Researcher: The target is 3-dehydroquinate dehydratase from Tsukamurella: MIRESDAHGVGQLSHFRCRGGRYSGAMGPRILVLNGPNLNMLGVRQPQVYGDNSYADIVEICRKAASERSAEVEVRQTNDESELLGWIHAVARERNFSAIVINPAAWTHTSVALADALVIPEVPIIEVHISNVHAREPFRHHSYVSPIAAGVIAGFGPAGYRYAVDRAVDLS

The starting minibinder is: GREELLERREALLERMEELIEEVEDEDFKEEVEEVVEAMKQSLEYAEDFERAMEFIEEQFELLAESVEAQREALANQ

A model of the two together, with the target as the first chain:
């Protein structure tokens, strides 16, 4: 049964949103994809590490993955940790996303605050990395996010975002 | 105490700037600068300052070891 807007009284309906209740129907899950520092510079720097794909390519990969699953996706990037924390807090307050995919970039290895924030919305978290951080410098081998993530995808290039979005839909 | 933690933070920030200056390879220097910036933000926004300092100090020592290893590799070329 499709419910998008206002119908009540028949099983679960929904789509893209649950606001005050859970609905099932034509709306699918809504996934938030968060990207940390310098990911806006993909395709410009260090192609032997990160490949030639741009940030716009990442956005398109995520949109296509979500579309194939009849899900919605929003993709954001910031170099400001307070802005990232604010976005995560907003998910908890507004209950407008059913899962978070996050590439924390350098904050993977440095941020207790990010890890603490990610548990607040109580939605599944998928951690993604373009490079295989475990094959790089030792300081990259530890993630403060992985202990609270439902899964970690690392080292598959930009395609890792497709896998992460697909899995986030499964867990929604 | 708190004064001790603030002194450790200032000392750590100074070491971070010194470490950046030690990096010879420009691509690696960009990576080190990015990590240092992330560390600074993670210290600034942490609710549990002591916990954050302990984590960042540990990660900084690993970063410093990576910088030294690269310098040794370059010296042996």
């Amino acid at each position: 049964m499709i419910r998008e807007s206002d119908a009540h009284g028949v099983g679960q309906l929904s789509h893209f949103r649950c606001r005050g209740g859970r609905y099932s129907g034509a709306m699918g899950p809504r996934i938030l994809v968060l990207n940390g520092p310098n990911l806006n510079m993909l395709g410009v720097r260090q192609p032997q590490v990160y490949g030639d794909n741009s940030y716009a390519d990442i956005v398109e990969i995520c949109r296509k993955a979500a579309s194939e699953r009849s899900a919605e996706v929003e993709v954001r990037q910031t170099n400001d940790e307070s802005e990232l924390l604010g976005w995560i807090h907003a998910v908890a307050r507004e209950r407008n996303f059913s899962a978070i995919v996050i590439n924390p970039a350098a904050w993977t290895h440095t941020s207790v605050a990010l890890a603490d924030a990610l548990v607040i919305p109580e939605v599944p978290i998928i951690e993604v990395h373009i490079s295989n951080v475990h094959a790089r410098e030792p300081f990259r081998h530890h993630s403060y996010v992985s202990p609270i993530a439902a899964g970690v995808i690392a080292g598959f290039g930009p395609a890792g975002y497709r896998y992460a979005v697909d899995r986030a839909v499964d867990l929604s | 105490g708190r004064e001790e933690l603030l002194e450790r933070r200032e000392a750590l920030l100074e070491r971070m700037e010194e470490l950046i200056e030690e990096v010879e390879d420009e691509d690696f220097k960009e990576e080190v600068e990015e990590v240092v910036e992330a560390m600074k933000q993670s210290l600034e926004y942490a609710e549990d300052f002591e916990r954050a300092m302990e984590f960042i100090e540990e990660q900084f020592e690993l970063l410093a070891e990576s910088v030294e290893a690269q310098r040794e590799a370059l010296a042996n070329q």

How does it sit?

Modeller: Its second and third helices form the interface. On helix 2, Glu31 and Glu34 make salt bridges with target arginines, while Gln41 and Ser42 hydrogen-bond to target Glu81. Binder Val35 joins Leu62 and Leu63 of helix 3 around target Phe139. Every structure here, and every rise, fall or tie in ranking, is computed rather than measured.

Researcher: What do the binder mutations E34I and L62K do?

Modeller: The mutant ranks lower than the start. Ile34 still touches target Asn38, but loses glutamate's hydrogen bond to it and the salt bridge to target Arg45, which binder Glu30 picks up. Lys62 stays against target Phe139, bringing a charge near that ring. Either change could be responsible.

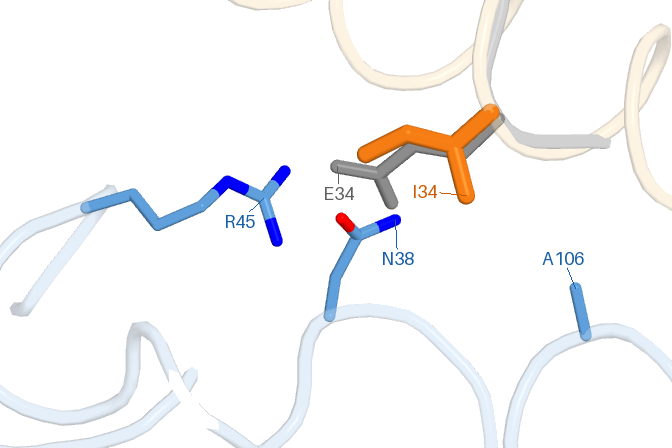
E34I near target Asn38, Arg45 and Ala106, with the old side chain gray, the new one orange and target residues blue. Only one of the repeated predictions is pictured each time, with dashes for its possible hydrogen bonds; only those that persist from model to model count as bonds in the text.

Researcher: And E31Y with A38F?

Modeller: That pair ranks far lower, with no reliable placement on the target. Tyrosine cannot replace Glu31's salt bridges to target Arg45, Arg136 and Arg140, and phenylalanine may crowd target Ala106, where binder Ala38 rests.

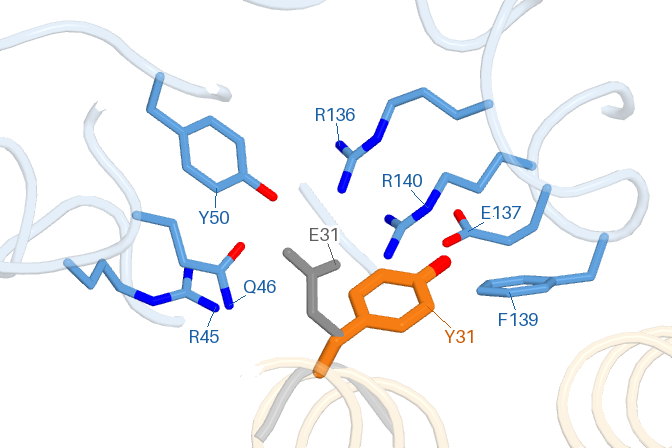
E31Y laid onto the earlier pose, among target Arg45, Gln46, Arg136 and Arg140.

Researcher: How about V35N and L63T?

Modeller: Far lower, and the pose is uncertain. Both original side chains lie against target Phe139, so polar replacements plausibly spoil a hydrophobic patch.

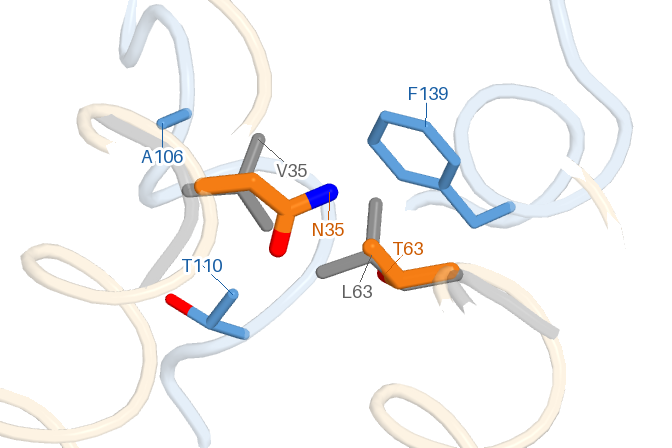
V35N and L63T laid onto the earlier pose, beside target Ala106, Thr110 and Phe139.

Researcher: What if E31Y comes with E30H?

Modeller: This also ranks far lower, without a dependable pose. Binder Glu30 only grazes target Gln46, so losing Glu31's salt bridges seems the likelier cause, though neither mutation appears alone.

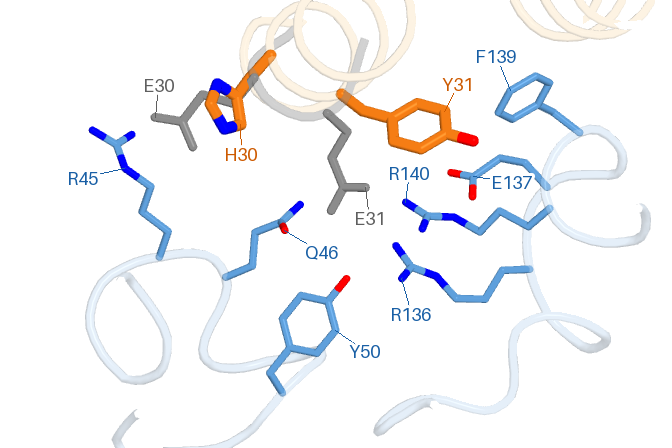
E31Y and E30H near target Arg45, Gln46, Arg136 and Arg140.

Researcher: What about E30A and Q41S?

Modeller: They rank lower. Binder Gln41 hydrogen-bonds to the backbone of target Asn79 and Glu81, whereas the shorter serine bonds only to Glu81. Binder Ser42 also loses a hydrogen bond to that glutamate, and Ala30 stays peripheral. A thinner polar network may explain the drop.

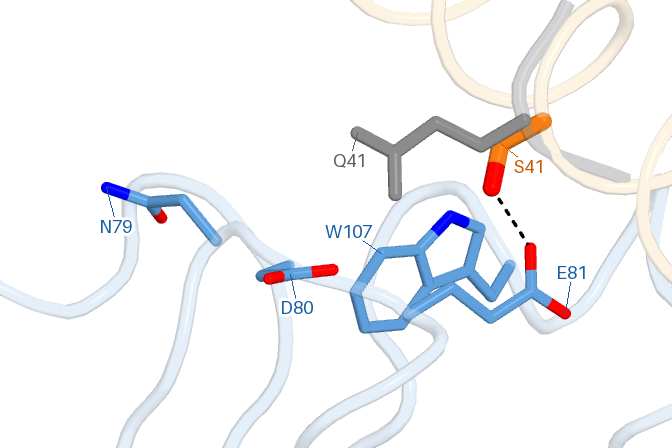
Q41S beside target Asn79, Asp80, Glu81 and Trp107.

Researcher: On helix 3, what comes of F55L with S66F?

Modeller: The ranking is far lower. Leu55 keeps target Tyr144 but loses Val112, while position 66 trades target Phe139 for Pro138. Binder Asp27 and Phe28 lose their contacts too, suggesting a disturbance that spreads to helix 2.

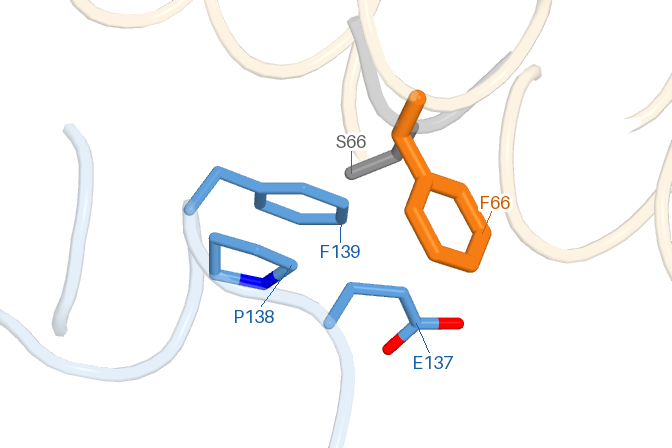
S66F beside target Glu137, Pro138 and Phe139.

Researcher: And A38L with Q41K?

Modeller: This mutant ranks far lower. Leu38 reaches beyond target Ala106 to Trp107 and Thr110, but Lys41 holds none of glutamine's contacts, and binder Glu31 loses its bridge to target Arg45. The added packing apparently cannot make up for the lost polar contacts.

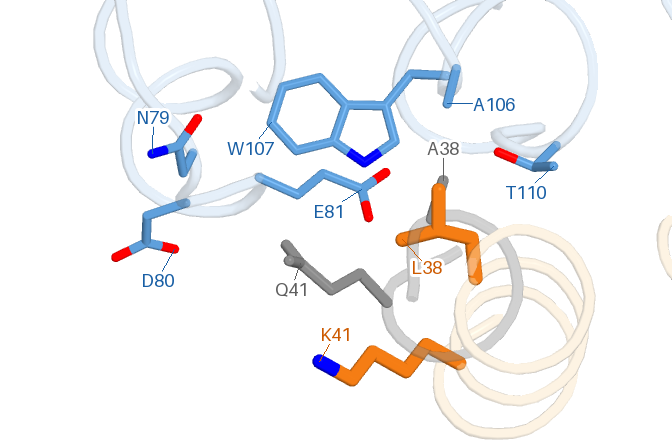
A38L and Q41K with target Asn79, Glu81, Ala106, Trp107 and Thr110.

Researcher: How do Q59L and L63M fare?

Modeller: They rank higher, and this mutant becomes the current lead. Gln59's hydrogen bonds to the backbone of target His109 and Phe139 give way to leucine packing against both residues and Thr110. Met63 stays on target Phe139, and binder Phe28 joins it, although binder Arg51 loses target Val112 and Asp116. Fuller hydrophobic cover of the ring may be the benefit, but the two mutations cannot be separated.

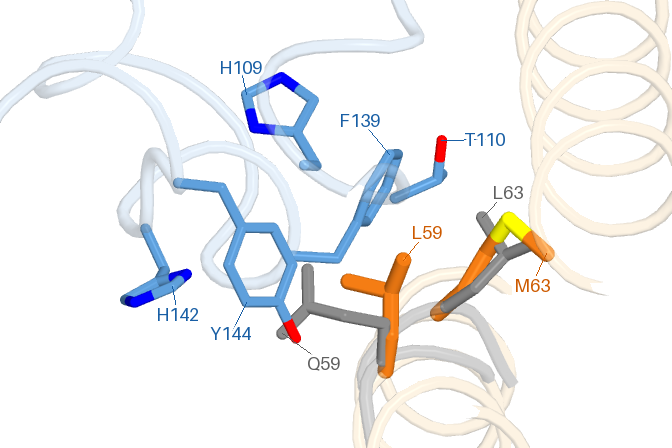
Q59L and L63M near target His109, Thr110 and Phe139.

Researcher: What do E34H and M39I do to that lead?

Modeller: They leave it ranked far lower. His34 keeps the hydrogen bond to target Asn38 but lacks the salt bridge to Arg45. Ile39 presses on target Thr110, which methionine only brushes, while binder Leu59 loses that contact. Both the lost charge and the rearranged packing may matter.

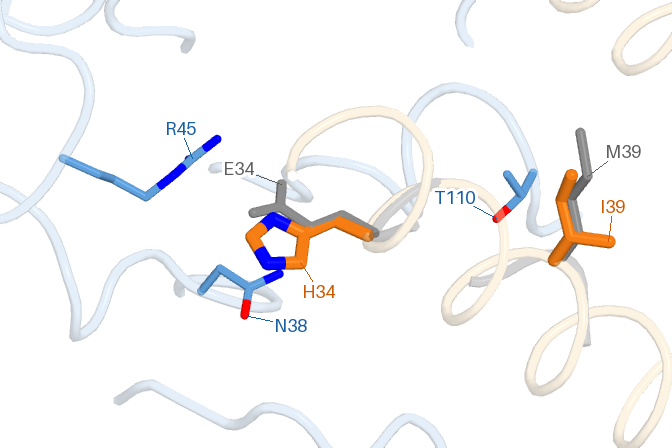
E34H and M39I with target Asn38, Arg45 and Thr110.

Researcher: And L59I with L62F?

Modeller: Lower than the current lead. Phe62 keeps the contact with target Phe139, but Ile59 only skims the surface that leucine packs against. Branching nearer the backbone may suit this spot less well.

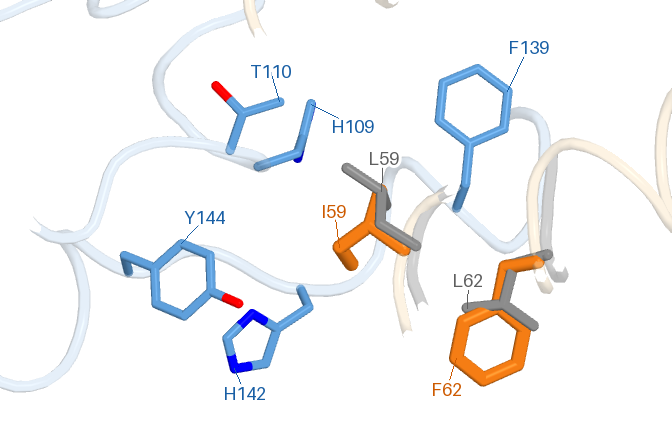
L59I and L62F near target His109, Thr110 and Phe139.

Researcher: What about V35F and L59V?

Modeller: The ranking is about level, so the current lead stays. Val59 largely withdraws from target His109, Thr110 and Phe139, while Phe35 turns valine's glancing contacts into packing on those residues and Ala106. The larger side chain may compensate for the smaller.

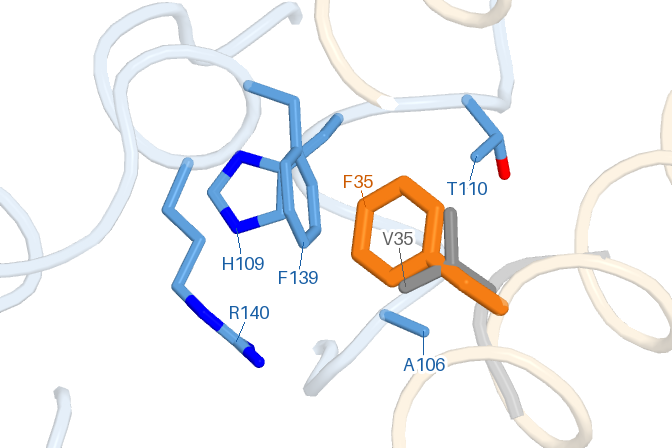
V35F among target Ala106, His109, Thr110 and Phe139.

Researcher: What happens with S42A and M63L?

Modeller: The mutant ranks far lower and has no trustworthy pose. Alanine lacks the hydroxyl that binder Ser42 offers to target Glu81 and Thr110. That is the likelier loss, since Leu63 already sits against target Phe139 in the starting design.

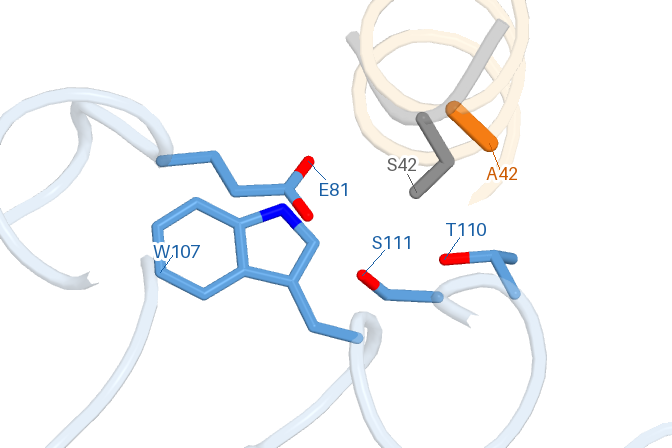
S42A beside target Glu81, Trp107, Thr110 and Ser111.

Researcher: And F28L with F55Y?

Modeller: Together they rank lower. Leu28 gives up phenylalanine's contacts with target Glu137 and Phe139, perhaps for lack of reach. Tyr55 retains target Tyr144 but not Val112. Each mutation's share is unclear.

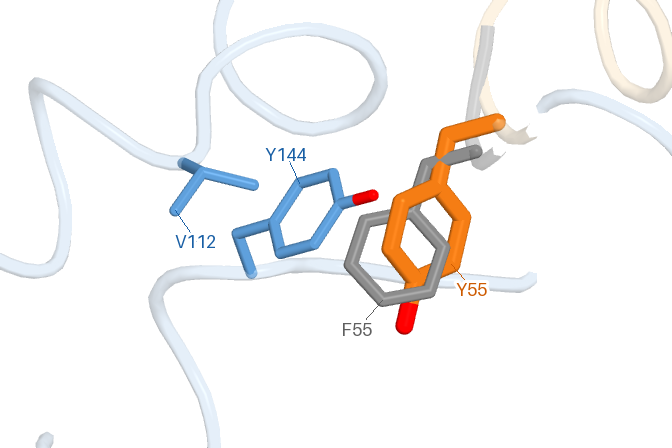
F55Y beside target Val112 and Tyr144.

Researcher: How about M39Q and L59I?

Modeller: That combination ranks far lower. Gln39 settles against target Thr110, while binder Ile56 loses it and Ile59 keeps only target His109. This again suggests that isoleucine replaces leucine poorly, though the polar glutamine may contribute.

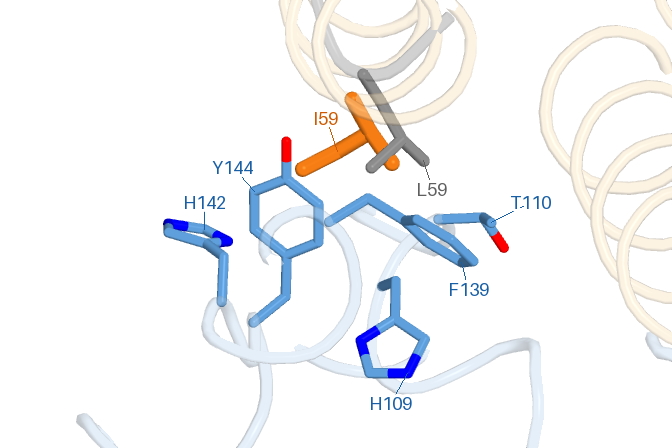
L59I near target His109, Thr110 and Phe139.

Researcher: What about D27E with A38M?

Modeller: Far lower, with the binder's placement unresolved. In the current lead, Asp27 meets target Gln46, and Ala38 lies against target Ala106 and Thr110. Each enlargement of Ala38 accompanies a large drop, suggesting limited room, although each comes with another mutation.

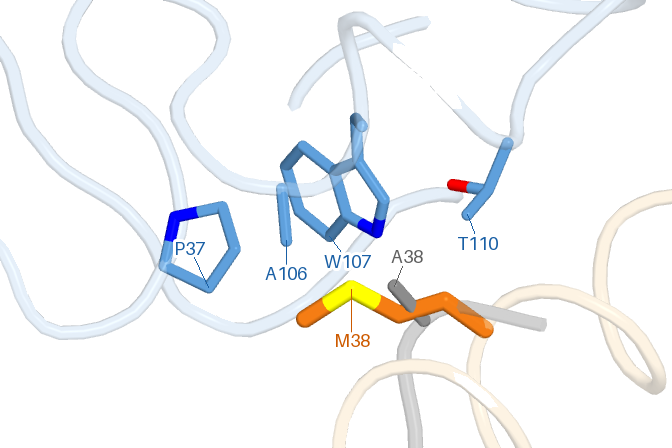
A38M near target Pro37, Ala106, Trp107 and Thr110.

Researcher: And E4A with F55V?

Modeller: This mutant ranks higher and becomes the current lead. Position 4, on helix 1, has no lasting target contact before or after. Val55 keeps target Tyr144 and releases Val112, which binder Arg51 now touches. These contacts do not clearly explain the gain.

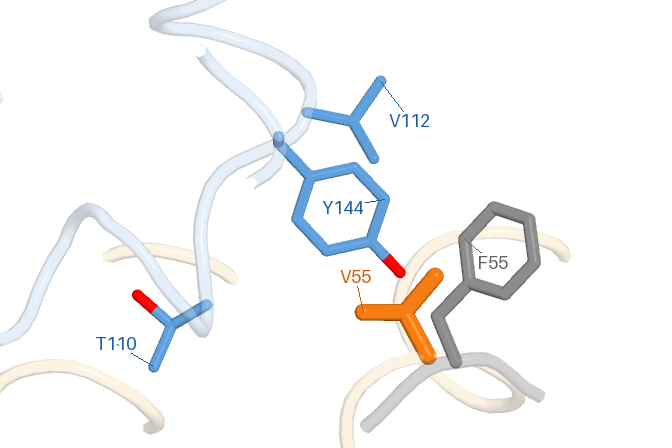
F55V with target Thr110, Val112 and Tyr144.

Researcher: What do V35E and M63L do?

Modeller: They rank far lower, and no convincing pose emerges. Both positions touch target Phe139 in the current lead. Burying glutamate's charge there is probably costly, though reverting Met63 may also count.

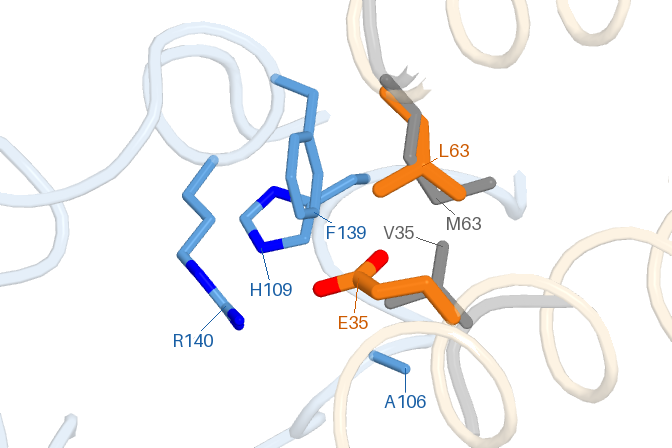
V35E and M63L laid onto the earlier pose, near target Ala106, His109, Phe139 and Arg140.

Researcher: Which design is best overall?

Modeller: The one carrying E4A, F55V, Q59L and L63M, which ranks far higher than the start and has a confidently predicted interface: GREALLERREALLERMEELIEEVEDEDFKEEVEEVVEAMKQSLEYAEDFERAMEVIEELFELMAESVEAQREALANQ

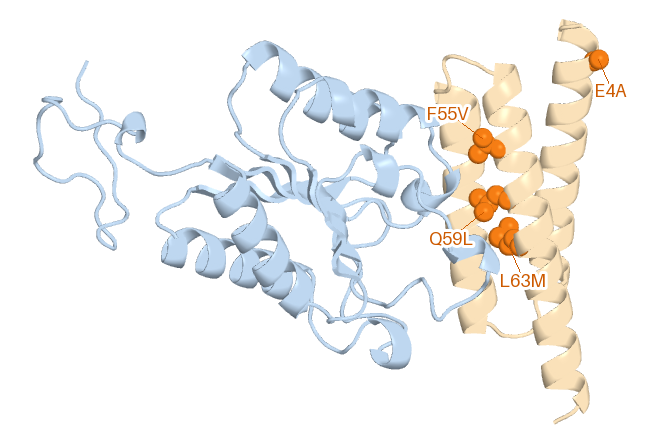
The whole final complex, with the target pale blue, the binder pale orange and side chains that differ from the start as orange spheres.

Researcher: So what does this target want from a binder?

Modeller: The predictions favor hydrophobic cover around target Phe139, His109 and Thr110, supplied by binder Phe28, Val35, Leu59, Leu62 and Met63. Phenylalanine at 35 is tolerated alongside valine at 59, and valine at 55 can suffice against target Tyr144.

Around that patch, they favor binder glutamates at 31 and 34 facing the target's arginines, glutamine at 41 reaching the backbone of target Asn79 and Glu81, serine at 42 bonding to target Glu81 and Thr110, and a small alanine at 38.

Because the mutations come in pairs, single-position lessons remain inferences. Still, the predictions argue against polar or charged side chains at binder positions 35, 62 and 63, bulk at 38, isoleucine at 59, and removing the salt bridges or hydrogen bonds at 31, 34, 41 and 42.